# Designing a minibinder for a bacterial UVR domain-containing protein

The target is a bacterial UVR domain-containing protein, or possibly one domain of it. Its binding site is mostly helical, with a hydrophobic patch, neighboring charged residues and an acidic loop.

Target sequence: MSADHKPKMMLFHVPEDKELLAAYGELSLRHEHLTHILRMTIKSLADLEVTEALDATAYDGAAKLRDRIKTLARQRLGEGEPLLKLQALLERCRRATEKRNDFIHSVWGKELDGEAFRRTNDHSWHPLPTVEELSSLGKEILVLTNQFNEARLMGFLAEALAKRPIAK

The 64-residue starting binder: MSEAEKLLIKVEEVLKNDPNPSALLLRIRKEVKDAYEKGEELTQTQRFNAAEMIQDGKRALRRQ

The predicted pose of the binder on its target:
């Protein structure tokens, strides 16, 4: 199905391609891992016990988590290089989440006796994503998750927090 | 100083001040100590686990 095709009729569709479904599932899991590390970054910034942090973030989506991190980081770090590095990392996370949302939140369907397609939030029709597109994004998200976790535990963020112990 | 040695020193400090260490903390200490003694590099998972336990231990000490 080309991007110019606009199906007039839609049936909900789950592809039979098991490799495609596996890549979809892996992408979803990888994004949940990234979200979890955002929650643990709030734990680090707010100096919380793990249960406190998980309770405080239980219903936050990725966008809200990024906003909360940005607010906490400005308060805790002040303006400067550590804040700029963290904001750059958050922006990379935002872009990855947007790419994932484009695939996951589109409606996957097919015409009666036709080819499969997906409908995006702007009401456009596109081919289903390929295994490679999903896998490539999943790998990008894995890299981001590890970079964020390294930063908060051992890298620039951990170092900045060590210089700014929680007062009182 | 190797990364394993740096982390081992900090884990030992947390353990010194923890009267009732968790089984997880003791396992992480063993993994880090074994890597240090064998001259082996830690895996990324081992590095992250040790660093998390150190942060948690320092937070617990501040709240005593």
């Amino acid at each position: 199905m080309s991007a110019d095709h606009k199906p007039k009729m839609m049936l909900f569709h789950v592809p039979e391609d098991k490799e495609l479904l596996a890549a979809y599932g892996e992408l979803s899991l990888r994004h949940e891992h990234l979200t979890h590390i955002l929650r643990m970054t709030i734990k680090s910034l707010a100096d919380l016990e793990v249960t406190e942090a998980l309770d405080a973030t239980a219903y936050d989506g990725a966008a809200k988590l990024r906003d909360r991190i940005k607010t906490l980081a400005r308060q805790r770090l002040g303006e400067g290089e550590p804040l700029l590095k963290l904001q750059a990392l958050l922006e990379r996370c935002r872009r990855a989440t947007e790419k994932r949302n484009d695939f996951i939140h589109s409606v996957w369907g097919k015409e009666l006796d036709g080819e499969a397609f997906r409908r995006t939030n702007d009401h456009s029709w596109h081919p289903l994503p390929t295994v490679e597109e999903l896998s490539s994004l999943g790998k990008e998200i894995l890299v981001l998750t590890n970079q964020f976790n390294e930063a908060r535990l051992m890298g620039f963020l951990a170092e900045a927090l060590a210089k700014r112990p929680i007062a009182k | 100083m190797s990364e394993a040695e740096k982390l081992l020193i900090k884990v030992e400090e947390v353990l010194k001040n923890d009267p009732n260490p968790s089984a997880l903390l003791l396992r992480i200490r063993k993994e880090v100590k074994d890597a240090y003694e064998k001259g082996e590099e830690l895996t990324q998972t081992q590095r992250f686990n040790a660093a998390e336990m150190i942060q948690d231990g320092k937070r617990a000490l501040r709240r005593q």

All structures and binding outcomes here are computed, and none has been measured.

The binder leans on its third helix, which crosses the target's Leu153 and Met154, passes target Lys43 and reaches the loop at target Asp47. Each candidate makes changes to the working design, the best binder sequence so far.

## Along the third helix

The first candidate is Ala23Pro + Phe48Trp. Binder Ala23 has no steady target contact, while Phe48 rests against target Asn149, Glu150 and Leu153. The pair is predicted to boost binding and becomes the working design.

Trp48 keeps those neighbors, reaches target Asn146 and hydrogen-bonds to target Glu150, although binder Gln44 loses its bond to that asparagine. Tryptophan offers a larger ring and a hydrogen-bond donor, which plausibly explains the gain. Pro23 stays off the interface but could also contribute.

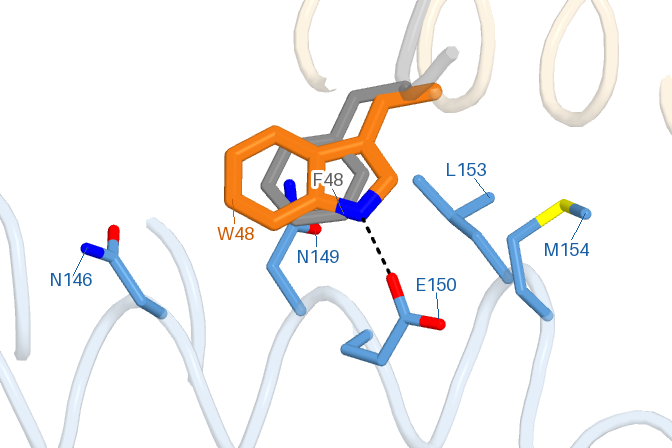
Phe48Trp, with the old side chain gray, the new one orange, and target residues including Asn146, Glu150 and Leu153 blue. The close-ups each come from a single predicted structure, whose polar contacts are dashed; the discussion ignores those that don't recur across predictions.

Gln44Tyr + Arg62Tyr replaces a glutamine now without a steady partner and an arginine salt-bridged to target Asp47. It ranks far worse, with no reliable bound structure. Tyrosine cannot supply the positive charge that suits the acidic loop, though either change could be responsible.

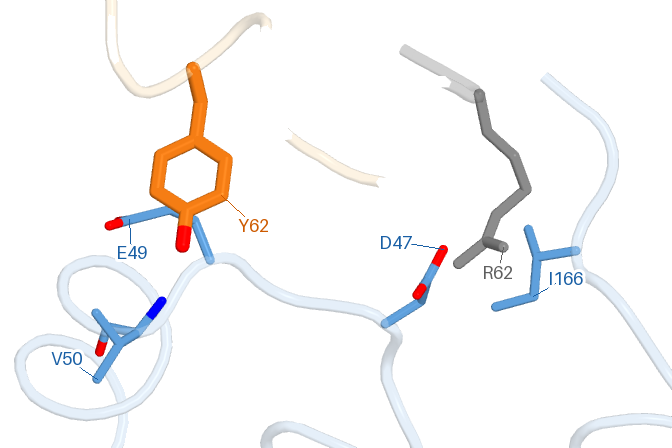
Arg62Tyr laid onto the earlier pose, near target Asp47, Glu49 and Ile166.

Glu3Asn + Arg62Lys alters the same bridging arginine, plus a first-helix glutamate touching target Met154. Predicted binding diminishes sharply. Lys62 only grazes target Asp47, suggesting that arginine's reach and shape matter beyond its charge. Binder positions 3, 7 and 51 also lose target Met154, and binder Arg47 loses its salt bridge to target Glu150.

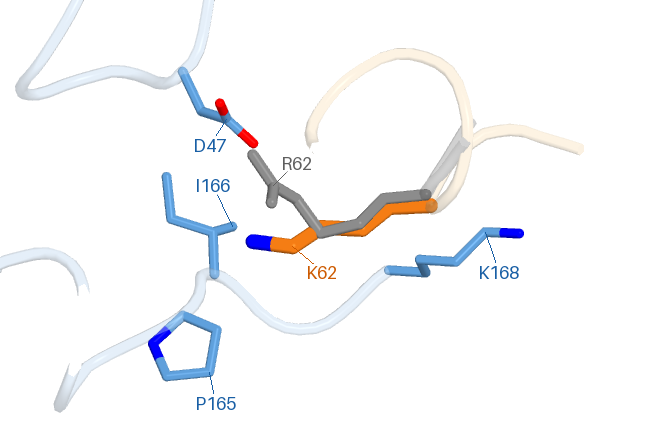
Arg62Lys beside target Asp47, Pro165, Ile166 and Lys168.

## Around the hydrophobic patch

Thr43Pro + Trp48Leu changes a binder loop residue with no steady contact and the ring bonded to target Glu150. This candidate ranks far worse. Leu48 touches target Glu150, Leu153 and Met154, but gives up the hydrogen bond and both target asparagines. Binder Arg47 loses its bridge, and binder Arg59 comes near the like-charged target Lys43. Leucine may be too small to seat the helix, although the proline could also disturb it.

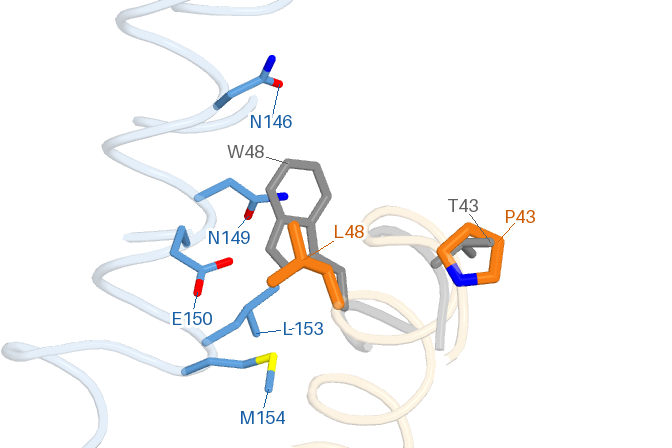
Trp48Leu and Thr43Pro, with target Asn146, Asn149, Glu150, Leu153 and Met154.

Lys6Glu + Trp48Leu pairs the same ring replacement with a charge reversal off the interface. It is predicted to diminish binding greatly, and no dependable complex emerges. The shared leucine is the likely culprit, suggesting that hydrophobicity alone is insufficient here.

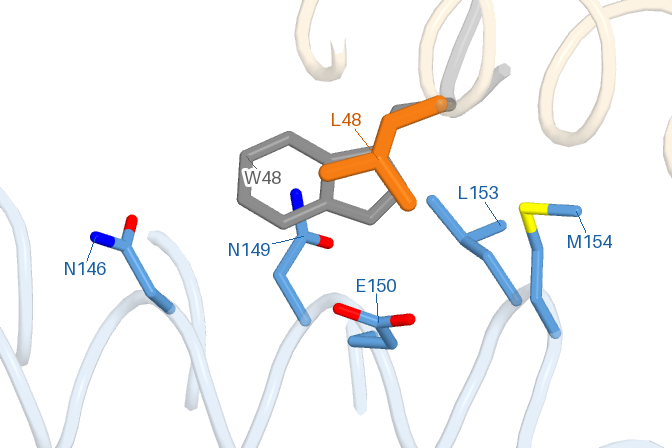
Trp48Leu among target Asn146, Asn149, Glu150, Leu153 and Met154.

In Gln44Arg + Ala51Glu, the glutamine has no steady partner, and the alanine nestles against target Leu153 and Met154. The result ranks far worse, and its placement is uncertain. Crowding a larger, charged side chain against hydrophobic residues is probably costly, but Arg44 may share the blame.

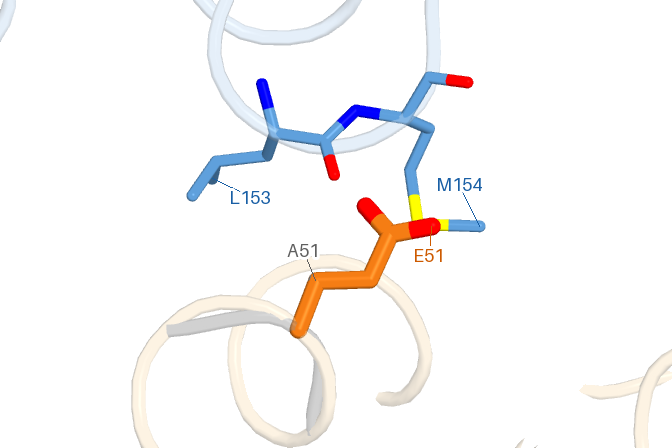
Ala51Glu overlaid on the earlier pose, beside target Leu153 and Met154.

## Charged contacts and the supporting helices

Arg47Glu + Glu52Gly + Arg59Lys changes three contact residues. Binder Arg47 bridges to target Glu150, binder Glu52 pairs with target Lys43 and Arg152, and binder Arg59 lies along the acidic loop. Predicted binding diminishes steeply, leaving no trustworthy pose. Plausibly, Glu47 repels its former partner, while glycine removes salt bridges and loosens the helix.

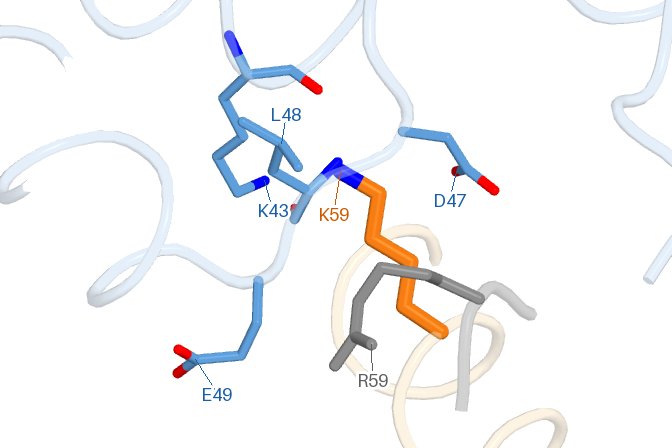
Arg59Lys laid onto the earlier pose, with target Lys43, Asp47, Leu48 and Glu49.

Lys6Glu + Ile28Val alters the binder's first and second helices, at positions without steady target contacts. It ranks better, and both changes carry forward. Neither new residue engages the target, and binder Glu3 and Leu7 ease away from target Met154, so contacts do not explain the gain. Glu6 being acceptable here does strengthen the case against Leu48.

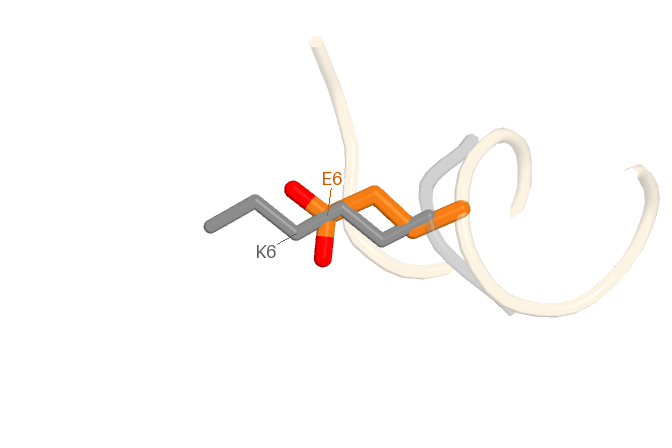
Lys6Glu, with no target residue close enough to draw.

Gln55Asp + Arg62Lys replaces a hydrogen-bond partner of the target's Arg152 backbone and the arginine paired with target Asp47. The candidate ranks far worse. Asp55 bridges to target Lys43, but Lys62 again only brushes the loop. Binder Arg59 switches its bridge from target Glu52 to target Asp47 and approaches target Lys43, while binder Arg63 loses its bridge to that aspartate. The new pairings apparently cannot make up for the disrupted network.

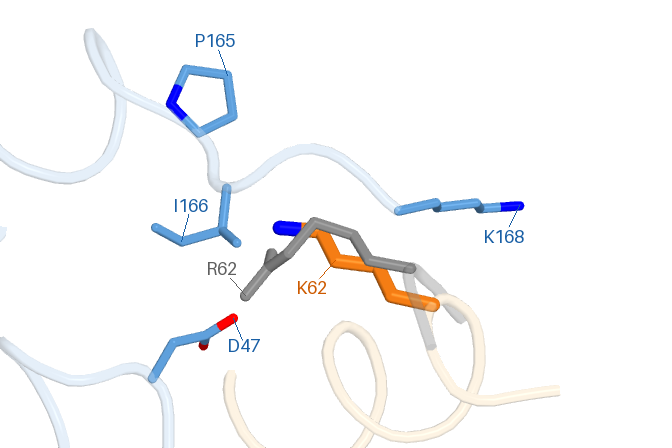
Arg62Lys near target Asp47, Pro165, Ile166 and Lys168.

## Salt bridges beside the patch

In Arg47Tyr + Met53Gln, the arginine pairs with target Glu150 and touches target Met154, while the methionine has no steady contact. This is predicted to diminish binding. Tyr47 retains the packing but loses the bridge, and Gln53 stays off the interface, making the missing charge the likelier cause.

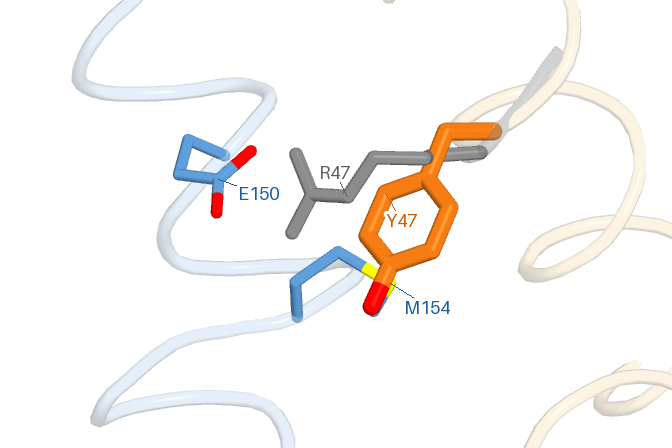
Arg47Tyr beside target Glu150 and Met154.

Arg47Tyr + Glu52Trp repeats that tyrosine and replaces the binder glutamate that bridges target Lys43 and Arg152 and touches target Leu153. It ranks far worse, without a convincing bound arrangement. The steeper drop suggests an added cost from putting a bulky, neutral ring between positive charges.

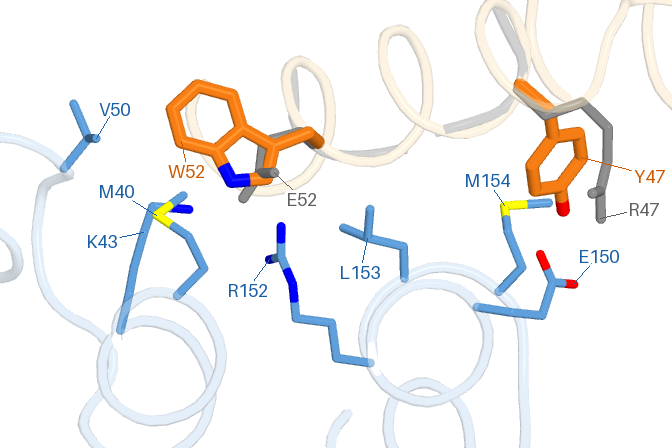
Glu52Trp and Arg47Tyr overlaid on the earlier pose, with target Lys43, Glu150, Arg152 and Met154.

Glu3Ala + Glu52His changes the same bridging glutamate and one that now only skims target Met154. Predicted binding diminishes greatly. His52 makes just glancing contact with target Lys43 and Leu153, Ala3 has no steady contact, and binder Arg47 loses its bridge. Histidine is mostly neutral and probably cannot stand in for the carboxylate.

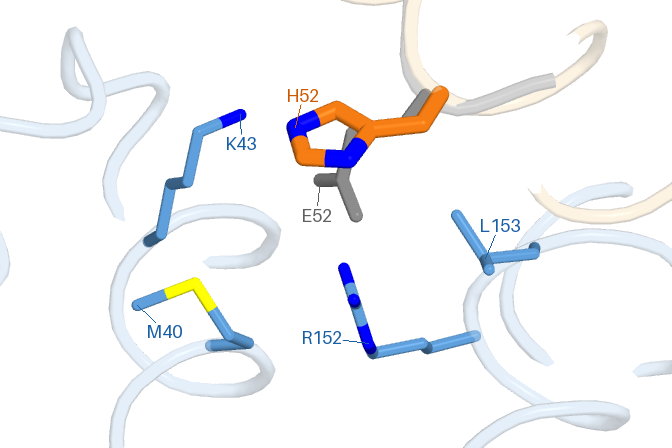
Glu52His among target Met40, Lys43, Arg152 and Leu153.

Glu52Ile + Arg63Met exchanges that glutamate along with an arginine that holds target Asp47 by both backbone and side chain. The pair ranks far worse and cannot be placed reliably. Hydrophobic replacements likely forfeit charge pairing at two separate parts of the site.

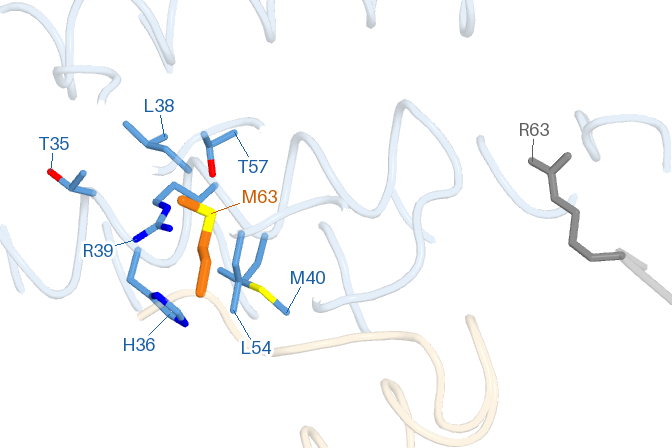
Arg63Met laid onto the earlier pose, with target residues including His36, Arg39 and Met40.

## The outer surface and the interface center

Lys10Glu + Leu24Glu + Leu26Tyr changes three binder residues without steady target contacts. It is predicted to boost binding and becomes the working design. The new residues remain off the interface, but binder Glu3 regains target Met154, and binder Gln55 hydrogen-bonds to the backbone of target Leu153. An indirect effect on helix packing or surface charge is possible, and no single change can take the credit.

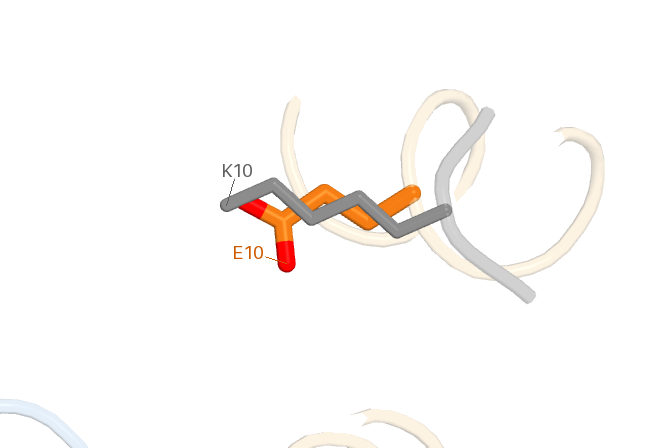
Lys10Glu, with no target residue near enough to show.

Lys33Tyr + Trp48Asp + Ala51Leu replaces a lysine off the interface, the ring against target Glu150 and the alanine on the hydrophobic patch. It ranks far worse, with no credible pose. Aspartate may lose the ring's packing and repel the target glutamate, while leucine may overfill alanine's space.

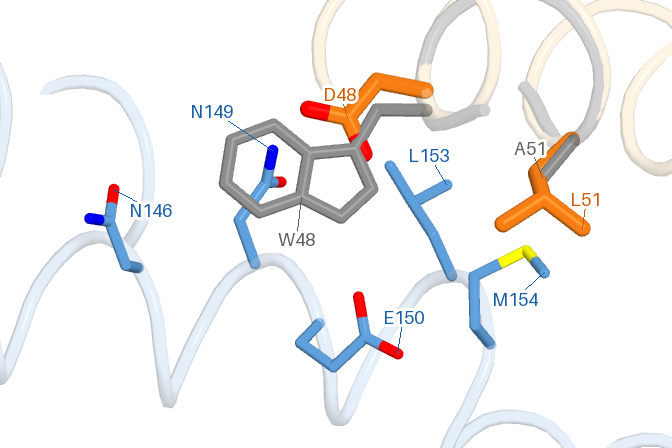
Trp48Asp and Ala51Leu overlaid on the earlier pose, near target Glu150, Leu153 and Met154.

Trp48Arg + Glu52Leu changes that same ring and the glutamate paired with target Lys43 and Arg152. Predicted binding diminishes sharply, and the complex is uncertain. Losing both the ring's broad contact and the central salt bridges is the likely reason.

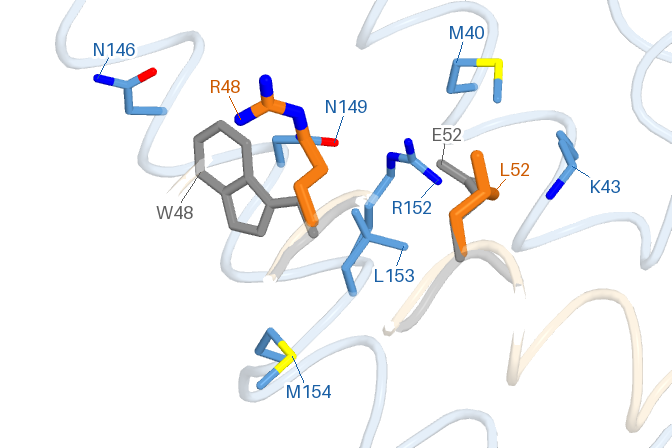
Trp48Arg and Glu52Leu laid onto the earlier pose, with target Lys43, Asn149, Arg152 and Leu153.

## What this target wants

The best design carries Lys6Glu + Lys10Glu + Ala23Pro + Leu24Glu + Leu26Tyr + Ile28Val + Phe48Trp. It ranks far better than the start, and its interface is confidently predicted.

Final sequence: MSEAEELLIEVEEVLKNDPNPSPELYRVRKEVKDAYEKGEELTQTQRWNAAEMIQDGKRALRRQ

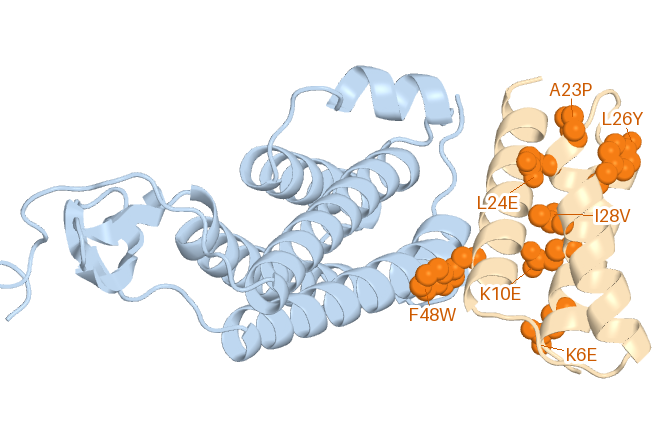
The final complex, with the target pale blue, the binder pale orange and side chains that differ from the start as orange spheres.

The predictions favor a large, hydrogen-bonding aromatic at binder position 48 and a small alanine at 51, against the target's hydrophobic patch. Around them, they favor complementary charges: binder Arg47 for target Glu150, binder Glu52 for target Lys43 and Arg152, and arginines at binder positions 59, 62 and 63 for the acidic loop. Binder Gln55 adds a bond to the target backbone, while binder Asp56, never varied, pairs with target Lys43.

Candidates fare poorly when they put leucine or a charge at binder position 48, enlarge 51, remove the charge at 47 or 52, or replace Arg62, even with lysine. Because changes always come in groups, these preferences are inferences. Overall, the predictions favor preserving the third helix's contacts and exploring the supporting helices.